# Design review: a nanobody against a Spirochaetales SEC-C domain-containing protein

A tryptophan on a helix is the landmark of this site on the SEC-C domain-containing protein from a Spirochaetales bacterium. Together with a leucine and a phenylalanine it forms a hydrophobic patch, flanked by charged helical residues and a short loop.

Target sequence: MERGRKQRLSWKVNLYKGLQRLSSHDPSGALKFFQIALEACPVSERKELARILYFTGITLRKIGLYDSAVKSWNAARRVCRSPLYSTYVKRFSNEYGMARQAHPELDDWRAFYSIQIGKYLKTKKSHSFGTLAEQDMIRDLIFDAWQELIRSGRLLGKTAKEKLKEFHNHEIIFPYFFVPETIAMSLGQVERQRQGMRLCPCGSGLPFHLCCGRRQGGWSALGGKL

Starting nanobody sequence: QVQLVESGGGLVQPGGSLRLSCAASRSISGLIYMGWYRQAPGKERESVASHFKGGRTYYADSVKGRFTISRDNAKNTVYLQMNSLKPEDTAVYYCTTQGMDSPPLSWGQGTQVTVSS

A model of the two together, with the target as the first chain:
């Protein structure tokens, strides 16, 4: 049997190939090799496992998957303590473990939005939006709830940990009979074909149907959600 | 995917006023955030003013009371009214935006503001 699967059998070879793709300005190609390397690297190789996670984070950021990038750097820091990984986490991550935004209120909004989207999708058998129109309506409902929460003053003076409690405990009444799943799937297919894909609200940079809309986004091995 | 074009910069005497404009390539009514940043020579880019959907605004301490950020949704434009300008306000001014479900990433080329006698 030929070892034509060297890249699946040797994490070092796949790490090297990922680095070559990255230096050749092909971050999407690099990501595939880094994922193979990550899956094959023994957990006892802590320094190299963290190094794979570090370059995975760089690659994810180049693709525009900012939250996934900070999750990868946080994972690298947990696997192997290093000033380099701590610096990347401090520079690019907010206190929610998401990509740091231009303003602290944006950090709070994105955390709240991600939590409420998760709550809504858990009520659906598909765990996904059926159409862009559904997504837009739910987004607007969550934003209305956000404005009410901000106006209430309940977040003033609170830490990120305390705010997370408020976000998780906040209940929004979503439309119960918004669209039957069969009809929603047909409409979503037509909309995606005609207008391209909207980016996922979690800030990953992926189209929604490839990220939160899949429930098991391609980076589930890197950590959970908020 | 939002393109931003800053304008309205120039040379002004201390105590003078300028109004910067940031025109967006699409409707700004769906944007949760628009902000102004500035970068002086040899310094890091710093936040100057922020405007959130719903009307809340924030200002850097160094410009509070002198600068005002506003939106005009009909014109897809964000403004920065700068009054009582000081030489320390000299910088390239940039605007940025974020949608409710998109990462913040658009930066324009900036507009130069120079405050000197």
């Amino acid at each position: 049997m030929e070892r034509g699967r060297k890249q699946r059998l040797s994490w070092k070879v796949n790490l090297y190939k990922g680095l070559q793709r990255l230096s050749s300005h092909d971050p999407s190609g690099a990501l595939k090799f880094f994922q193979i390397a990550l899956e094959a690297c023994p957990v006892s190789e802590r320094k190299e496992l963290a190094r794979i996670l570090y370059f995975t984070g760089i690659t994810l950021r180049k693709i525009g998957l900012y939250d996934s990038a900070v999750k990868s750097w946080n994972a690298a820091r947990r696997v192997c303590r290093s000033p380099l990984y701590s610096t990347y986490v401090k520079r690019f991550s907010n206190e929610y473990g998401m990509a740091r935004q231009a303003h602290p209120e944006l950090d709070d909004w994105r955390a709240f939005y991600s939590i409420q989207i998760g709550k809504y999708l858990k009520t659906k058998k598909s765990h996904s939006f059926g159409t862009l129109a559904e997504q837009d309506m739910i987004r607007d409902l969550i934003f209305d709830a956000w404005q009410e929460l901000i106006r209430s003053g309940r977040l003033l003076g609170k830490t990120a940990k305390e705010k997370l409690k408020e976000f998780h405990n906040h209940e929004i009444i979503f439309p119960y009979f918004f669209v039957p799943e069969t009809i929603a799937m047909s409409l979503g297919q037509v909309e995606r074909q005609r207008q391209g894909m909207r980016l996922c609200p979690c800030g990953s940079g992926l189209p929604f149907h490839l990220c939160c809309g899949r429930r098991q986004g391609g980076w589930s091995a890197l950590g959970g959600k908020l | 995917q939002v393109q931003l074009v800053e304008s309205g910069g120039g040379l002004v005497q201390p105590g003078g006023s300028l109004r910067l404009s940031c025109a967006a390539s699409r409707s700004i009514s769906g944007l949760i955030y628009m902000g102004w940043y500035r970068q002086a020579p040899g310094k890091e880019r710093e936040s100057v003013a922020s405007h959130f959907k719903g009307g809340r605004t924030y200002y850097a301490d160094s410009v509070k009371g002198r600068f005002t950020i506003s939106r005009d949704n009909a014109k897809n434009t964000v403004y920065l009214q700068m009054n009582s300008l000081k030489p320390e306000d000299t910088a390239v001014y940039y605007c940025t935006t974020q949608g409710m479900d998109s990462p913040p990433l658009s930066w324009g080329q900036g507009t130069q503001v120079t405050v000197s006698s």

All structures here are modeled, and every effect on binding is computed from them rather than measured. Each trial applies its swaps to the template, meaning the best design so far. Numbering is sequential along each chain and follows no antibody scheme.

At the start, the binder's Ile32 in CDR1 and Met100 in CDR3 lie against the target's Trp109 and Phe143. CDR2 gathers around target Glu105, and framework Tyr37 hydrogen-bonds to the backbone of target Ala102.

## Trial 1: Phe52Tyr + Gly54Asp

Both swaps are in CDR2. Phe52 rests against the target's His103, Glu105 and Leu106, while Gly54 only grazes target Gln147. This variant is predicted to be a far weaker binder than the template, which stays unchanged.

The variant has no reliable modeled placement, so its contacts cannot be read. The added hydroxyl may crowd the ring's site, or aspartate may disturb a turn suited to glycine, but this trial cannot separate the two.

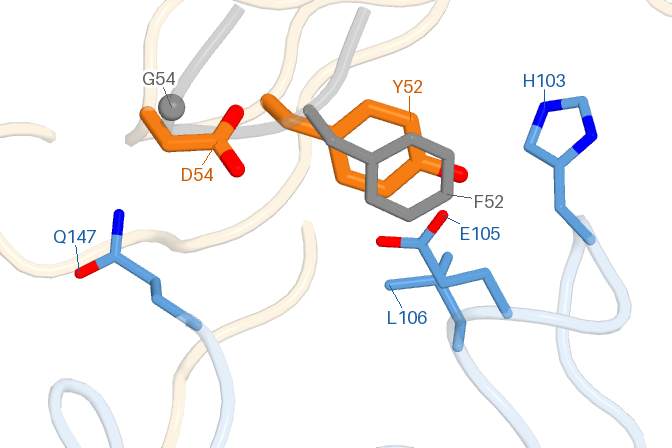
Phe52Tyr + Gly54Asp, with old side chains in gray, new ones in orange, and target His103, Glu105, Leu106 and Gln147 in blue. In every panel, a dashed line is a polar contact in that particular model; only those that persist from model to model count as bonds in the text.

## Trial 2: Phe52Ser + Arg56Pro

Serine replaces the same ring, and proline replaces CDR2's Arg56, which forms a salt bridge with target Glu105 and leans on target Ile150. The modeled complex holds together far less tightly than the template's, and neither swap is kept.

Again no dependable pose emerges. Serine gives up the aromatic surface, while proline removes the positive charge and constrains the backbone. Either could account for the loss.

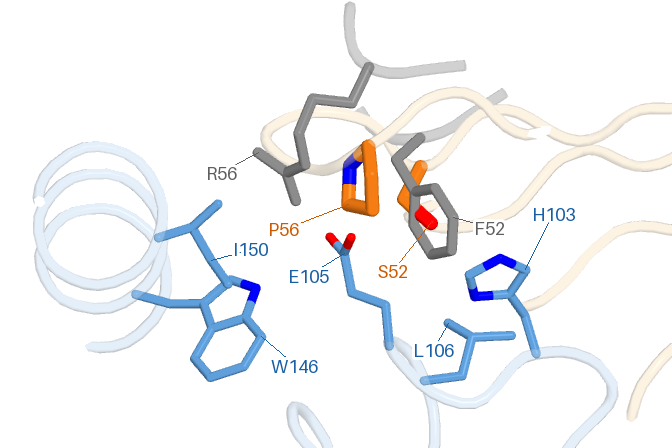
Phe52Ser + Arg56Pro laid onto the earlier design's pose, with target His103, Glu105, Leu106, Trp146 and Ile150.

## Trial 3: Leu31Phe

Leu31 in CDR1 makes no consistent contact with the target. With phenylalanine there, the binder is predicted to bind about as before, and the template keeps leucine.

The ring finds no lasting partner either, which probably explains why the extra hydrophobic surface adds nothing.

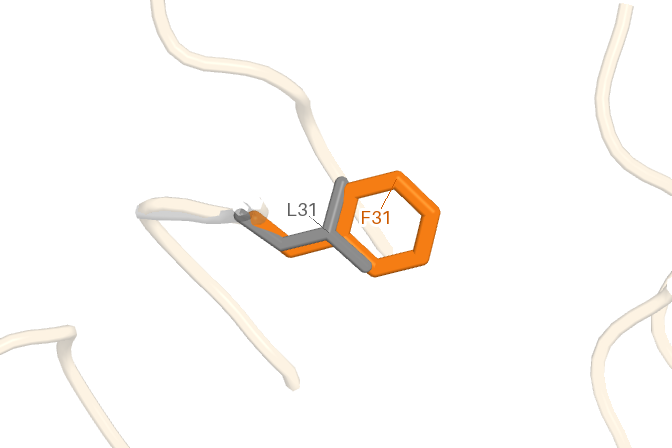
Leu31Phe, with no target residue near enough to be drawn.

## Trial 4: Ile32Asp

Ile32 in CDR1 sits on the target's patch of Leu106, Trp109 and Phe143. Ile32Asp is expected to weaken binding and is dropped.

Aspartate only brushes Leu106 and Trp109, and the binder shifts. Its Met100 loses Phe143 and the backbone hydrogen bond to Trp109, while picking up target Tyr113. Contact with target His103 passes from binder Tyr58 to Tyr33. The likely cause is that a short, charged side chain is costly to strip of water and covers a nonpolar patch poorly.

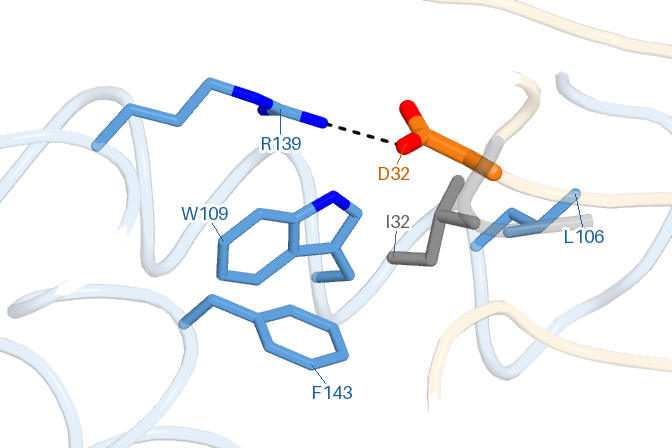
Ile32Asp beside target Leu106, Trp109, Arg139 and Phe143.

## Trial 5: Arg56Asn

This swap changes only Arg56, the CDR2 partner of target Glu105 and Ile150. The Arg56Asn variant is computed to be a much weaker binder than the template, so arginine stays.

The variant cannot be placed with confidence. Asparagine is neutral and short, so it cannot form the salt bridge and probably falls short of Ile150. Arginine's charge, its reach or both appear to anchor CDR2.

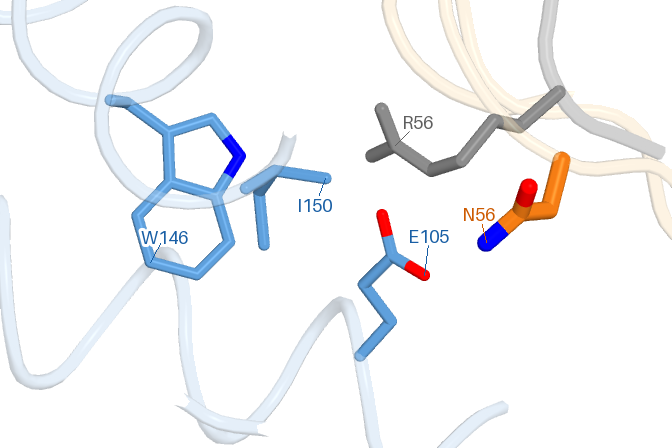
Arg56Asn with target Glu105, Trp146 and Ile150.

## Trial 6: Ile32Met

Methionine replaces the isoleucine that contacts target Leu106, Trp109 and Phe143. The resulting complex is predicted to be tighter than the template's, and Ile32Met is carried forward.

Met32 lies against Trp109 and Phe143, with no steady Leu106 contact in this model. Elsewhere, binder Asp101 is no longer close to the like-charged target Asp136. A flexible, unbranched chain may fit the aromatic rings better, and reduced repulsion may also contribute.

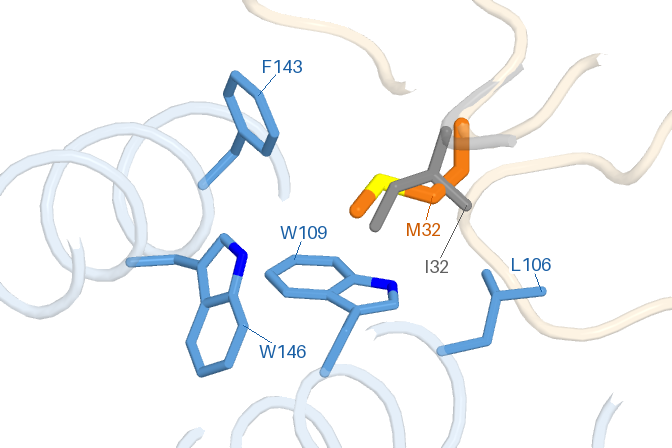
Ile32Met among target Leu106, Trp109, Phe143 and Trp146.

## Trial 7: Phe52Leu + Tyr58Glu

In CDR2, Phe52 contacts target His103, Glu105 and Leu106, and Tyr58 touches His103 and hydrogen-bonds to Glu105. Together the swaps make the binder bind far worse in the prediction, and both are discarded.

No trustworthy pose is available. Glutamate would plausibly repel Glu105, and leucine lacks the flat face of phenylalanine, but their shares of the loss are unknown.

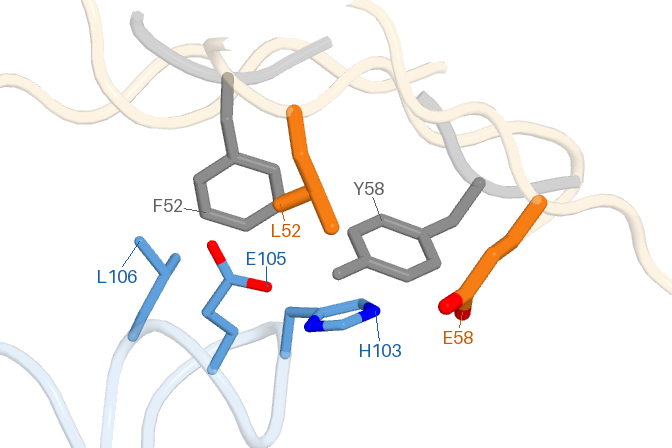
Phe52Leu + Tyr58Glu with target His103, Glu105 and Leu106.

## Trial 8: Asp101Leu

In the template, CDR3's Asp101 forms a salt bridge with target Arg139. Asp101Leu is expected to leave binding about as it is, so the template does not change.

Leucine settles against target Tyr113 and Arg139 as the pose shifts. Binder Gln98 gains a hydrogen bond to the backbone of target Ala102, binder Pro103 meets target Tyr66, and binder Tyr33 replaces Tyr58 against target His103. The new contacts seem roughly to offset the lost salt bridge.

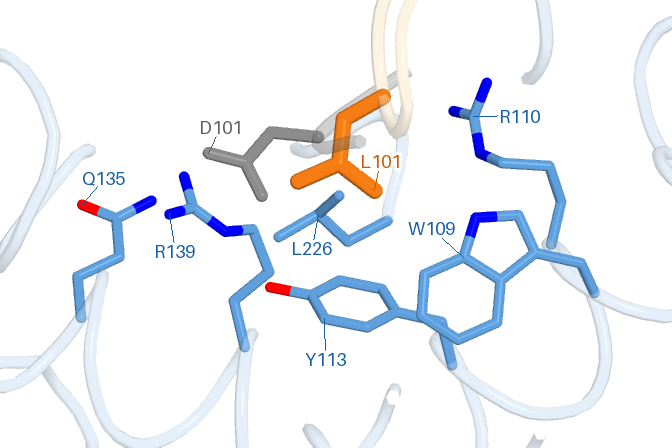
Asp101Leu with nearby target residues, including Trp109, Arg110, Tyr113 and Arg139.

## Trial 9: Pro104Arg

Pro104 in CDR3 rests on target Tyr66. The Pro104Arg variant is predicted to be a stronger binder and becomes the template.

Arginine keeps the Tyr66 contact. The backbones of binder Ser102 and Pro103 gain hydrogen bonds to target Arg110 and Gln101, respectively, while binder Tyr33 leaves target Ala102. Removing proline's constraint may let the loop present its backbone better, so the benefit need not come from the charge.

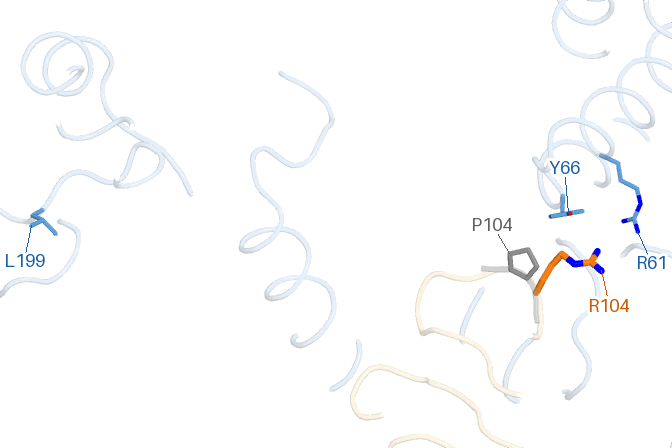
Pro104Arg with target Arg61, Tyr66 and Leu199.

## Trial 10: Met32Leu

Leucine replaces the CDR1 methionine that lies on target Trp109 and Phe143. The computed complex is far less tight than the template's, and methionine is retained.

Leu32 touches both rings and target Leu106 as well, while binder Ser102 loses its backbone hydrogen bond to target Arg110. These contacts do not readily explain so large a drop. Since both branched residues, isoleucine and leucine, trail methionine, shape probably matters along with hydrophobicity.

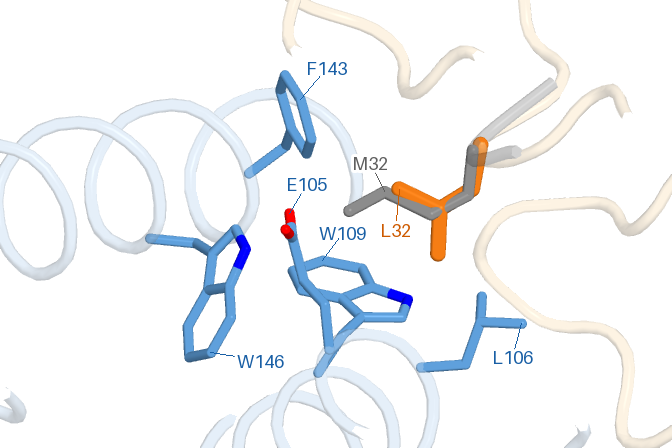
Met32Leu with target Glu105, Leu106, Trp109, Phe143 and Trp146.

## Trial 11: Asp101Leu + Leu105Gly

In the current CDR3, Asp101 touches target Tyr113 and Leu105 touches target Ala102. The pair of swaps is predicted to make the binder bind better, and both enter the template.

Leu101 contacts target Tyr113 and Arg139, while Gly105 just skims target Gln101. Binder Tyr37 now lies against Ala102 and hydrogen-bonds to its backbone, binder Tyr33 reaches target His103, and binder Gln98 loses target Leu106. Glycine may make room for the framework to approach the target's loop. However, Leu105Gly is not tested alone, and the neutral result for Asp101Leu comes from an earlier template, so the credit belongs to the pair.

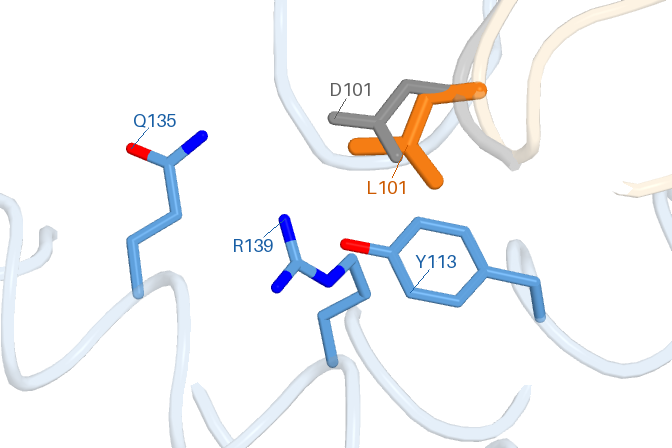
Asp101Leu with target Tyr113, Gln135 and Arg139.

## Trial 12: Phe52Tyr

This swap adds only a hydroxyl to the CDR2 ring that meets target His103, Glu105 and Leu106. Phe52Tyr is expected to weaken binding greatly and is not kept.

The binder has no convincing placement, which suggests that the site leaves little room for a polar group at the ring's tip. This swap could therefore have been enough to cause the loss in the first trial, and the effect of Gly54Asp remains unknown.

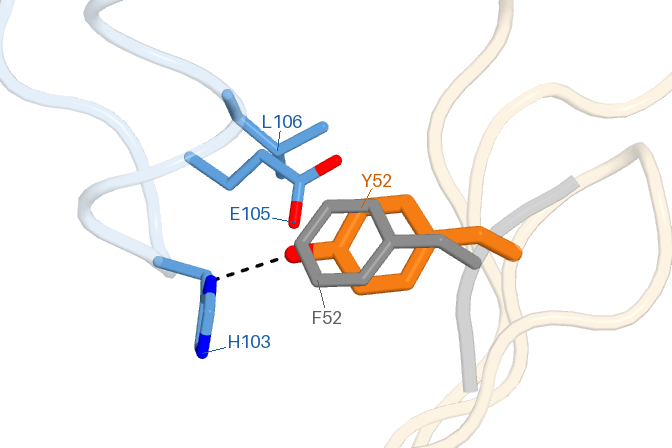
Phe52Tyr with target His103, Glu105 and Leu106.

## Trial 13: Ser102Thr

Ser102 in CDR3 hydrogen-bonds through its backbone to target Arg110. The Ser102Thr variant is essentially no different from the template in predicted binding, and serine stays.

Threonine makes the same bond. A main-chain interaction is presumably indifferent to the extra methyl group.

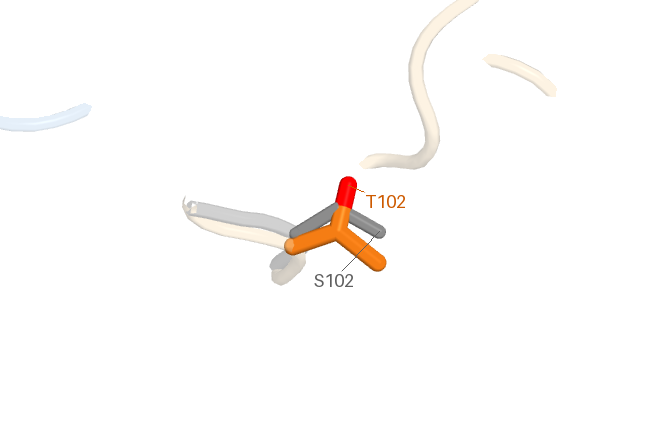
Ser102Thr, with no target residue close enough to appear.

## Trial 14: Leu101Tyr

Leu101 in CDR3 lies against target Tyr113 and Arg139. With tyrosine there, the modeled complex is about as tight as the template's, so leucine remains.

Tyr101 keeps both partners and adds target Trp109. Binder Gln98 regains target Leu106, but binder Met100 loses Arg139. The larger ring seems to redistribute packing without a net gain.

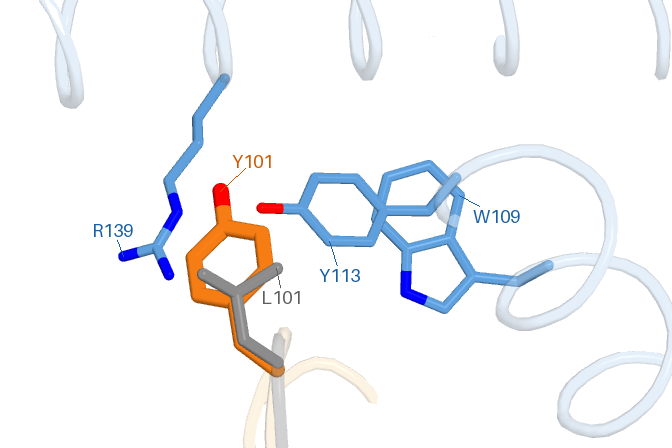
Leu101Tyr with target Trp109, Tyr113 and Arg139.

## Ile32Met + Asp101Leu + Pro104Arg + Leu105Gly

The best design overall is the template from trial 11, which carries these four swaps. It is predicted to bind far better than the starting nanobody, and its interface is modeled with confidence.

Final sequence: QVQLVESGGGLVQPGGSLRLSCAASRSISGLMYMGWYRQAPGKERESVASHFKGGRTYYADSVKGRFTISRDNAKNTVYLQMNSLKPEDTAVYYCTTQGMLSPRGSWGQGTQVTVSS

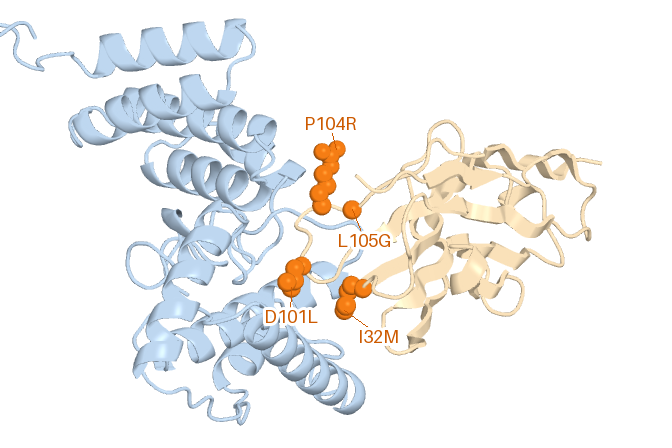
The whole final complex, with the target in pale blue, the binder in pale orange, and side chains that differ from the start as orange spheres.

## What this target wants from a binder

The predictions favor flexible hydrophobic cover for the target's Trp109 and Phe143, supplied by binder Met32 and Met100. At position 32, methionine is preferred to isoleucine, leucine and aspartate. Around target Glu105, they favor binder Phe52 and the long, positive Arg56, since a single swap at either costs the pose. Binder Tyr58 also bonds to Glu105, though its own contribution is not isolated.

In CDR3, the predictions favor arginine over proline at 104, beside target Tyr66, with the loop's backbone bonding to target Gln101 and Arg110. They also favor binder Leu101 together with Gly105, a combination in which framework Tyr37 and Trp107 rest on target Ala102. Phenylalanine at binder position 31, tyrosine at 101 and threonine at 102 are tolerated without predicted gain.

The changes to avoid, on these predictions, are aspartate or leucine at binder position 32, even an added hydroxyl on Phe52, and a short neutral residue in place of Arg56.